A phenylalanine on a helix near the C-terminal end of the target, a bacterial Rrf2 family transcriptional regulator, marked the site addressed by this 94-residue minibinder. Every structure and every verdict on binding here came from computation rather than experiment.

Target sequence: MKITTRASYTVRALLDLAQNSENGRPVRLSDISLREGISHAYLEQLFNQLKRVGVVKGKKGPGGGYVLSLPLGEILMGNVIRAVEGDEKLFLCTEETVGEDSCRRYSYCTTHHLWERLSSRVHEFLNSITLADLLRDAGYPGKGEERRNAENLS

Starting binder: PTKKEVIEEVEKALDDLEELIKVADVEELEEVKDTIIQYLHLFAAIGKMYKVDLKPEFKKRVKRFKKLFKKRLDEKTYKMIKEDLDDTMKDITQ

Here is the predicted structure of the unmutated complex.
């Protein structure tokens, strides 16, 4: 339900993957689940969405798991968050909007440019943040505080 | 981005959301409210990642949002939206 929960867990899971993927070896979702305190079922949902947009790739079989599919500096937080939150949840009108005909009957069309401006502003801001940026800034002690808050109930 | 740049971009997005409350049709104000809630959660997560305290800005803006919604909605509908915004503020200021 909460957007911050999905965004926060997604970023933490990707940081965990990046930190623990030594020599490109896959990292299991069960290991991320244990370290980050995110349920395995929830991680499966997030990683399926990240796989669809090419941020991660799954490897099957013994020793399997997930790896990053892009360099750290090419993993843009706007694209990551959009992948897990979905376009329709952040925007009323998309490129394939069914509502263009229904907007003639409502004032959606008069606000369409505001929705687009808001959407573009937020997306561009988020895409100024890379996974490399977050990994560089993921030093402790901030991680300890986030882990404690997220882990107490897992 | 710097901590100051994070605050500035959040403020600009909240300005856009405030304008939407003012100009959207009454029938769409609940969708505007749902979008506000989504963005508040997103910005709270960003603030946490960058160690930026956005709570004062959130409190100021949500108070303004509630006033704008109250002007445009009947009391029953406004009460539902107010409850959702208050619940969101409780969650994001933890």

That residue, Phe125, shared its helix with Trp115, Arg117, Leu118, Arg121 and Val122, and the binder's first two helices lay against them. Each variant was compared with the reference, the best design up to that point.

## Variant 1

Against the reference, V6A+D25N+L42M was predicted to give a poorer binder. Ala6 still met target Phe125, though with a smaller side chain, and loop residue 25 stayed peripheral. Met42 only grazed target Val122 and Leu126, where leucine had rested on Ile3 and Leu126. Thinner hydrophobic packing may explain the loss, and the starting design remained the reference.

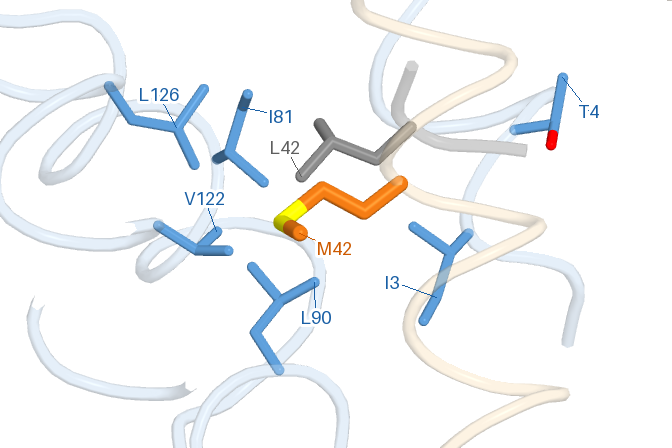
L42M near target Ile3, Val122 and Leu126, with the old side chain gray, the new one orange and target residues blue. Throughout, dashed lines are the polar contacts of just the one model drawn; a bond that most other predictions lack is treated as absent in the text.

## Variant 2

The E28A+F43M+A44V variant's predicted affinity for the target was maintained. In helix 2, positions 28 and 44 had no lasting target contact before or after. Met43 reached target Phe125, whereas phenylalanine had only brushed Val122. Binder Tyr50 gained target Leu134 while Tyr39 lost Leu118, perhaps an even trade. The changes were not kept.

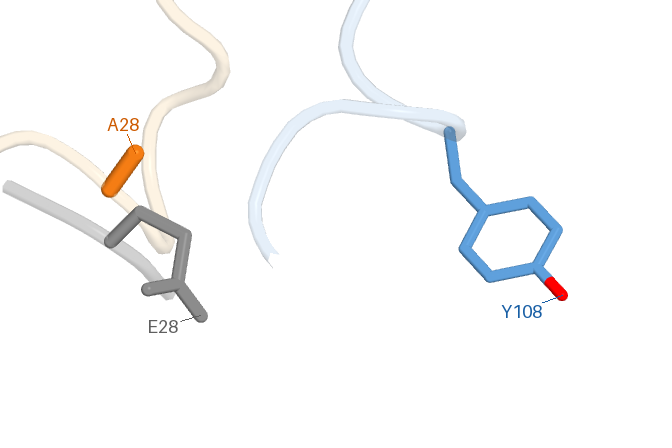
E28A, shown with target Tyr108.

## Variant 3

For the E27K+E28K variant, predicted affinity stayed level with the reference. Neither helix 2 position engaged the target steadily with either charge, which probably explains why the reversal mattered so little. The reference stood.

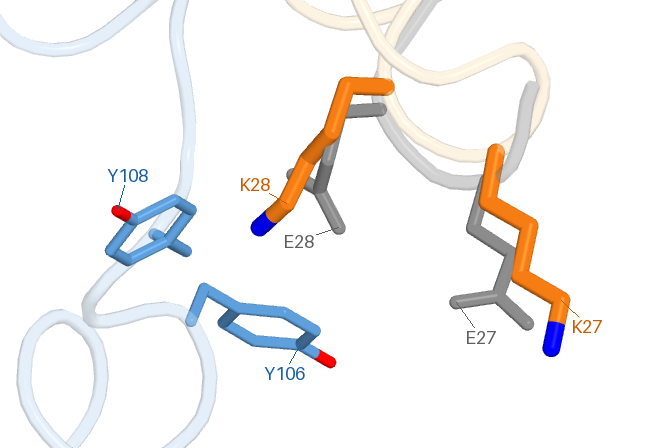
E27K and E28K, shown with target Tyr106 and Tyr108.

## Variant 4

A13I+Q38G was predicted to make a better binder and became the reference. In helix 1, Ala13 had scarcely reached the target, but the larger, branched Ile13 packed against Arg121, Val122 and Phe125, plausibly filling a hydrophobic gap. In helix 2, Gly38 gave up glutamine's packing on target Ile3.

Binder Val10, His41 and Leu42 gained target Phe125, Thr5 and Ala7 respectively, while Ile46 left Phe125. Removing the glutamine may have let helix 2 settle closer, but neither change was tested alone.

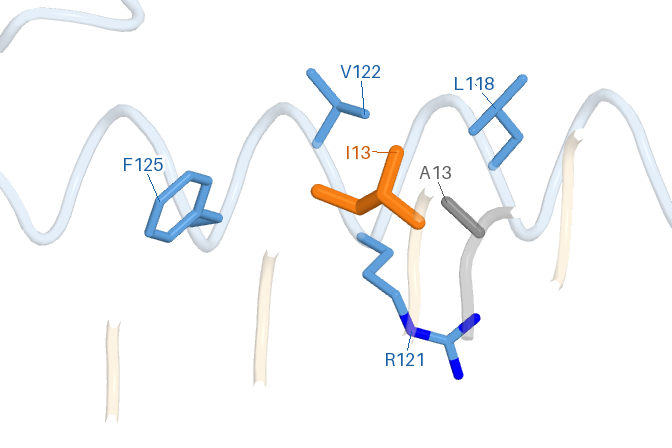
A13I beside target Leu118, Arg121, Val122 and Phe125.

## Variant 5

The E9K+I13V+I46N variant's computed affinity decreased sharply, and it was discarded. Lys9 barely reached target Phe125, on which glutamate had packed. The shorter Val13 lost that ring too, as did binder Val10. Polar Asn46 made no steady contact where isoleucine had met target Ile129. Stripping cover from this hydrophobic patch was the likely cost.

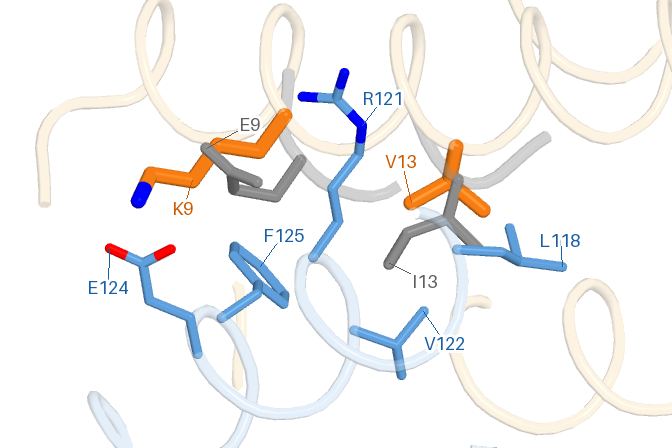
I13V and E9K near target Arg121, Val122, Glu124 and Phe125.

## Variant 6

With D25P, predicted affinity stayed level. The loop aspartate had no stable target contact, and proline just grazed Thr111. A hydrogen bond appeared between binder Glu28 and target Trp115 without evident benefit, and the change was not kept.

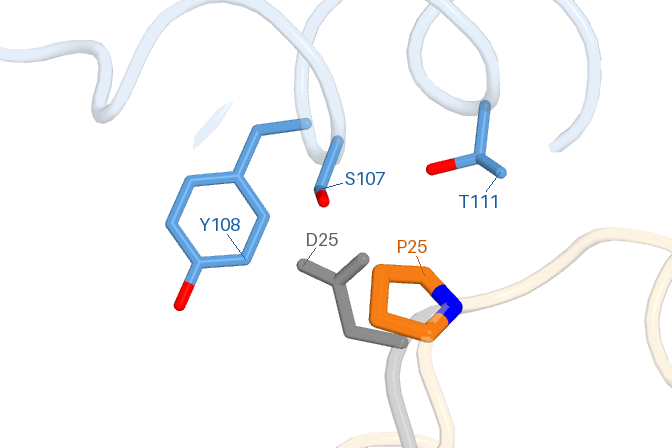
D25P near target Ser107, Tyr108 and Thr111.

## Variant 7

Against the reference, L42M alone was predicted to leave binding essentially unchanged. Leu42 had packed among target Ile3, Ala7, Ile81 and Leu126, and methionine retained Ile3 and Leu126. A flexible hydrophobe of similar size thus seemed acceptable, at least in this background. Leucine stayed.

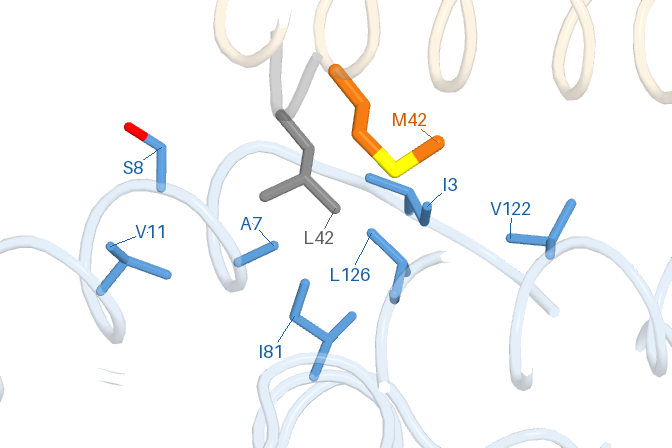
L42M among target Ile3, Ala7, Ile81 and Leu126.

## Variant 8

The H41Q variant's modelled affinity was maintained. Histidine in helix 2 had leaned on target Thr5, while glutamine only skimmed Thr5 and Ser8. This polar edge apparently contributed little, and the reference was retained.

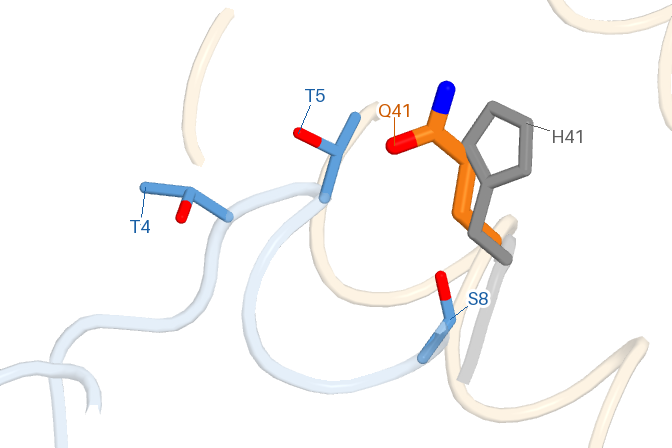
H41Q beside target Thr4, Thr5 and Ser8.

## Variant 9

For the L17Y+M49L variant, predicted affinity fell, and the pair was dropped. Tyr17 met target Leu118 as leucine had. Late in helix 2, Met49 had touched target Val11, Arg12, Leu15 and Leu134 and made a backbone hydrogen bond with Ala138, but Leu49 kept only Leu134.

Binder Tyr39 also lost its hydrogen bond to the target Met1 backbone and its packing on Ile3 and Leu118. The bulkier Tyr17 may have disturbed the fit, though the two changes could not be separated.

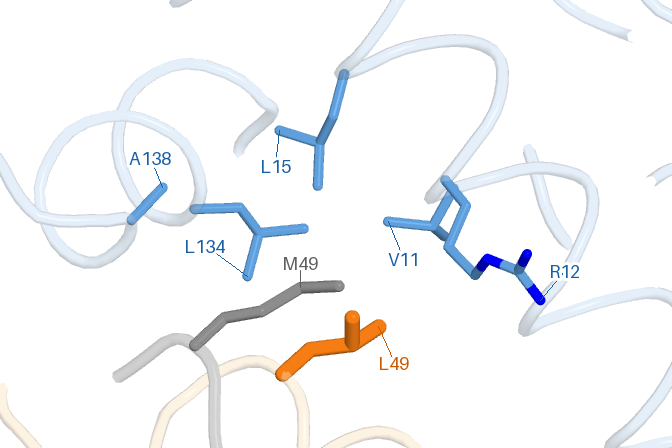
M49L near target Val11, Arg12, Leu15, Leu134 and Ala138.

## Variant 10

E9Q+D16L+K79Q was predicted to give a better binder and became the reference. Gln9 kept target Phe125 and added a hydrogen bond to Arg121. Leu16 surrendered aspartate's salt bridges with target Arg117 and Arg121, packing instead on Arg117 and Leu118. Position 79, in helix 4, stayed away from the target.

Exposed salt bridges often yield little net energy, and an arginine's aliphatic stem can suit leucine. That might explain the gain, although no change was isolated.

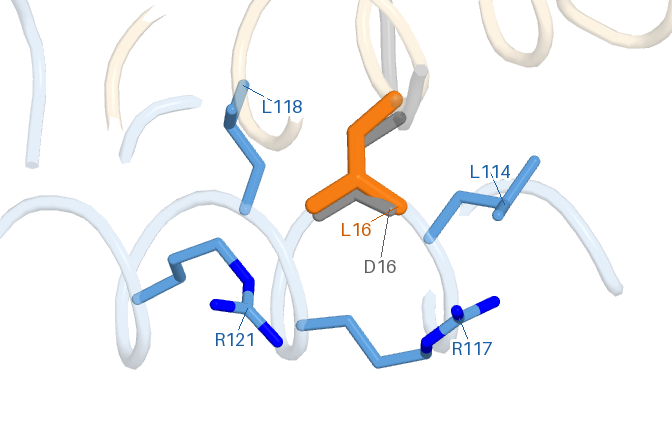
D16L beside target Leu114, Arg117, Leu118 and Arg121.

## Variant 11

The I92V variant's predicted affinity decreased, so isoleucine stayed. Neither side chain at this helix 4 position had a steady target contact. Elsewhere, binder Tyr39 traded target Met1 and Ile3 for a hydrogen bond to the Leu90 backbone, Val23 lost Leu114, and Glu28 gained hydrogen bonds to Thr111 and Trp115. The effect was presumably indirect, and the contacts did not reveal its cause.

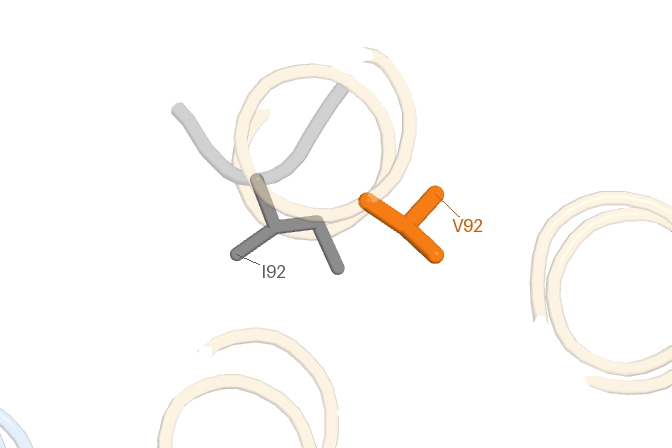
I92V, with the old binder laid onto the new pose and no target residue close enough to draw.

## Variant 12

For the V6A+A24M+Y39P variant, computed affinity fell steeply, and the reference stood. Ala6 remained on target Phe125, and loop residue Met24 reached Trp115, where alanine had only grazed Thr111. Tyr39 had hydrogen-bonded to the target Met1 backbone and packed on Ile3, Leu118 and Val122, whereas proline merely brushed Ile3. Proline also tends to distort a helix, making Y39P the likeliest, though unproven, cause.

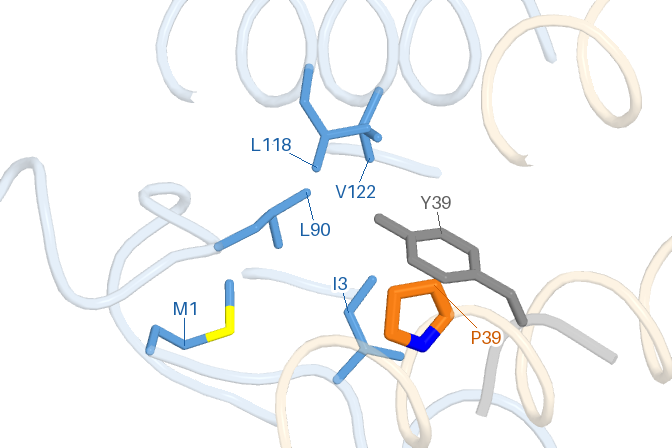
Y39P near target Met1, Ile3, Leu118 and Val122.

## Variant 13

Against the reference, K12D+Y39W was predicted to make a much poorer binder and was not kept. Asp12 replaced a like-charge pairing with target Arg121 by a salt bridge, but binder Gln9 lost its hydrogen bond to that arginine. Trp39 packed on target Ile3, Val122 and Leu126, without tyrosine's Leu118 contact or its bond to Met1. The larger ring, lacking a hydroxyl, may have fitted badly, and the new charge pair did not rescue the combination.

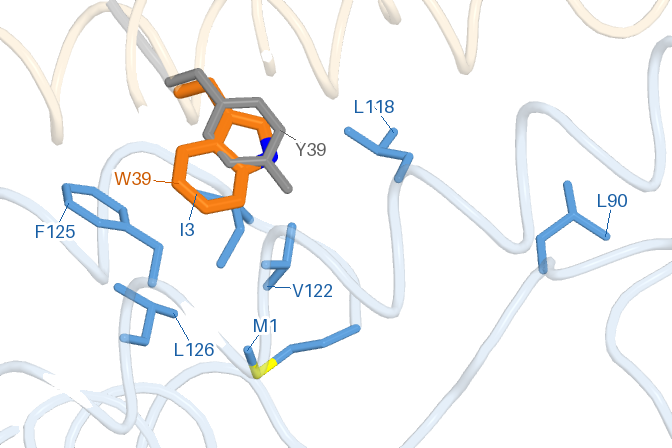
Y39W among target Met1, Ile3, Leu118, Val122 and Leu126.

## Variant 14

The F43T+M49V variant's expected affinity decreased, and it was set aside. Small, polar Thr43 lost phenylalanine's contact with target Phe125, and binder Val10 also left the ring, although Ile46 returned to it. Val49 kept target Leu15 and Leu134 and added Ala138, but lost Val11 and Arg12. Both new residues are beta-branched, which helices tend to disfavor, so either could have contributed.

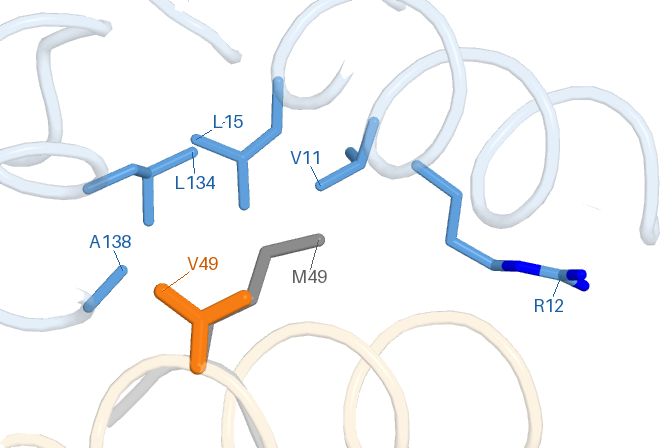
M49V near target Val11, Arg12, Leu15, Leu134 and Ala138.

## Variant 15

With M49A, predicted affinity rose, and this single change was carried forward. Alanine kept only target Leu134, giving up Val11, Arg12 and Leu15. Binder Ala45 now reached target Val11 and Pro1 reached Ser128, while Tyr50 lost Asp137. Methionine had perhaps been crowding the site, and a small, helix-favoring residue may have allowed closer seating.

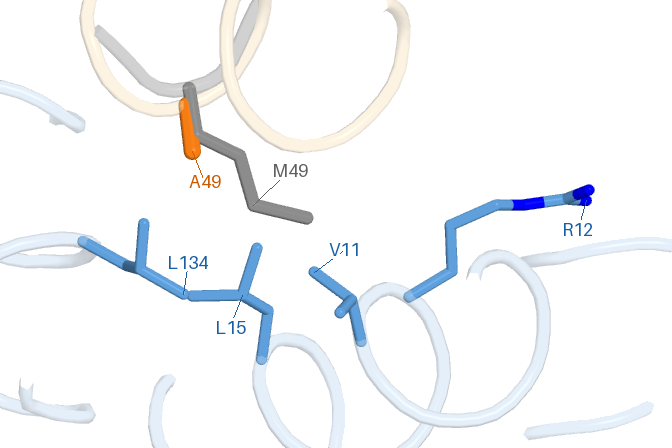
M49A near target Val11, Arg12, Leu15 and Leu134.

## Variant 16

E31D+F43Y+A49V was predicted to give a far poorer binder and was discarded. Position 31 in helix 2 stayed marginal, brushing target Trp115 instead of Leu90, and Tyr43 kept Phe125. Val49 added target Asp137 and Ala138 to Leu134, yet binder Val10 and Ile13 both lost Phe125, and Pro1 lost Ser128. Added bulk at 43 or 49 may have pushed helix 1 off the ring.

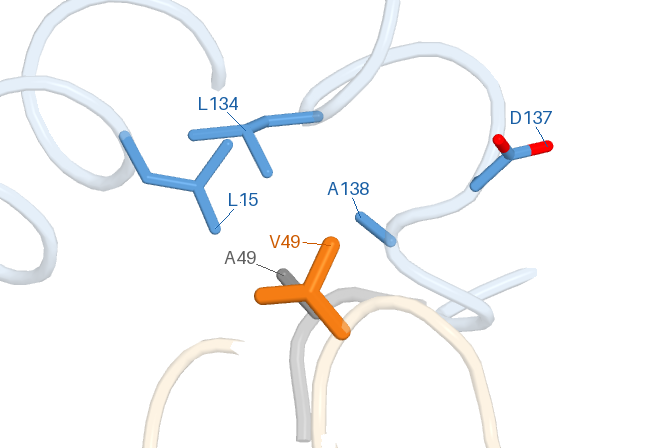
A49V beside target Leu15, Leu134, Asp137 and Ala138.

## Variant 17

The L16I variant's predicted affinity was maintained. Both isomers packed on target Arg117, Leu118 and Arg121, suggesting that this helix 1 position was insensitive to where the side chain branched. Leucine was retained.

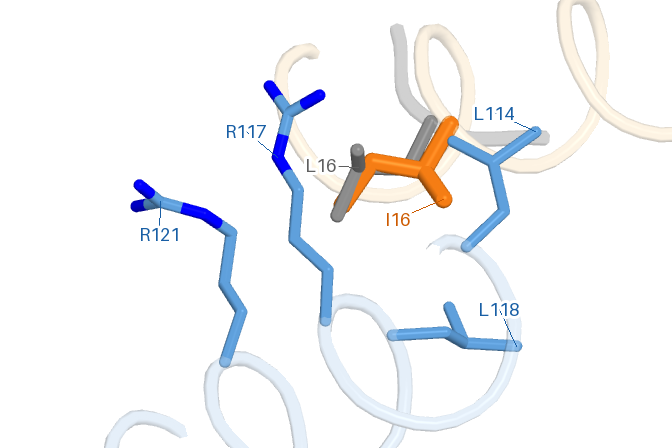
L16I against target Arg117, Leu118 and Arg121.

## Variant 18

For the V6F+E31A variant, modelled affinity fell, and the reference stood. Phe6 met target Phe125 as valine had, and Ala31 lost a faint contact with Leu90. Binder Val10, Leu17 and Ala45 came away from target Phe125, Leu118 and Val11 respectively, as though the larger ring had propped the interface open.

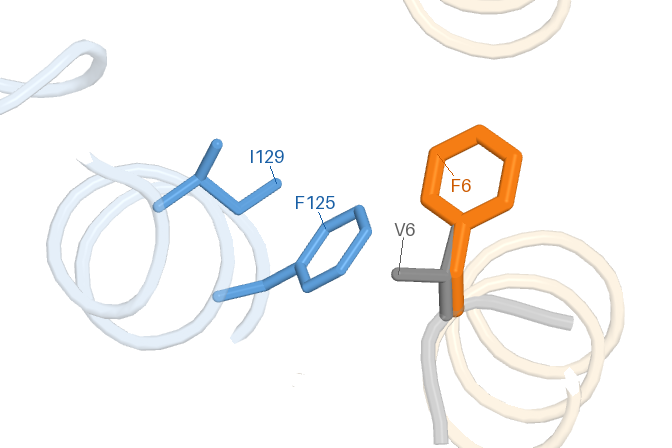
V6F beside target Phe125 and Ile129.

## The final design

The best design was variant 15, carrying E9Q+A13I+D16L+Q38G+M49A+K79Q. It was predicted to bind far better than the start, with a confidently modelled interface.

Final binder: PTKKEVIEQVEKILDLLEELIKVADVEELEEVKDTIIGYLHLFAAIGKAYKVDLKPEFKKRVKRFKKLFKKRLDEKTYQMIKEDLDDTMKDITQ

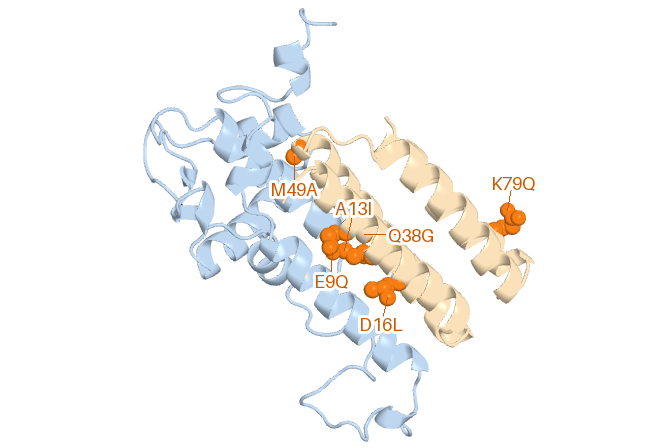
The final complex, with the target pale blue, the binder pale orange and side chains that differ from the start as orange spheres.

## What the target wanted

The predictions favored close hydrophobic packing around target Phe125, supplied by binder Val6, Val10, Ile13 and Phe43 together with Gln9, and by Ile46 on neighboring Ile129. Further along, leucine or isoleucine at 16 suited the target's arginine stems and Leu118, while binder Leu20, Val32 and Thr35 covered Trp115. On helix 2, the favored residues were tyrosine at 39, bonded to the target Met1 backbone, leucine or methionine at 42, and alanine at 49. Gly38 accompanied a gain but was never isolated.

The predictions disfavored valine at 92 and, always in combination with other changes, replacing Tyr39 or Val6, placing small polar residues at 43 or 46, and putting leucine or valine at 49. The changes tried alone or in pairs at peripheral positions 25, 27, 28 and 41 made little difference, and salt bridges to the target's arginines appeared less valuable than a snug fit.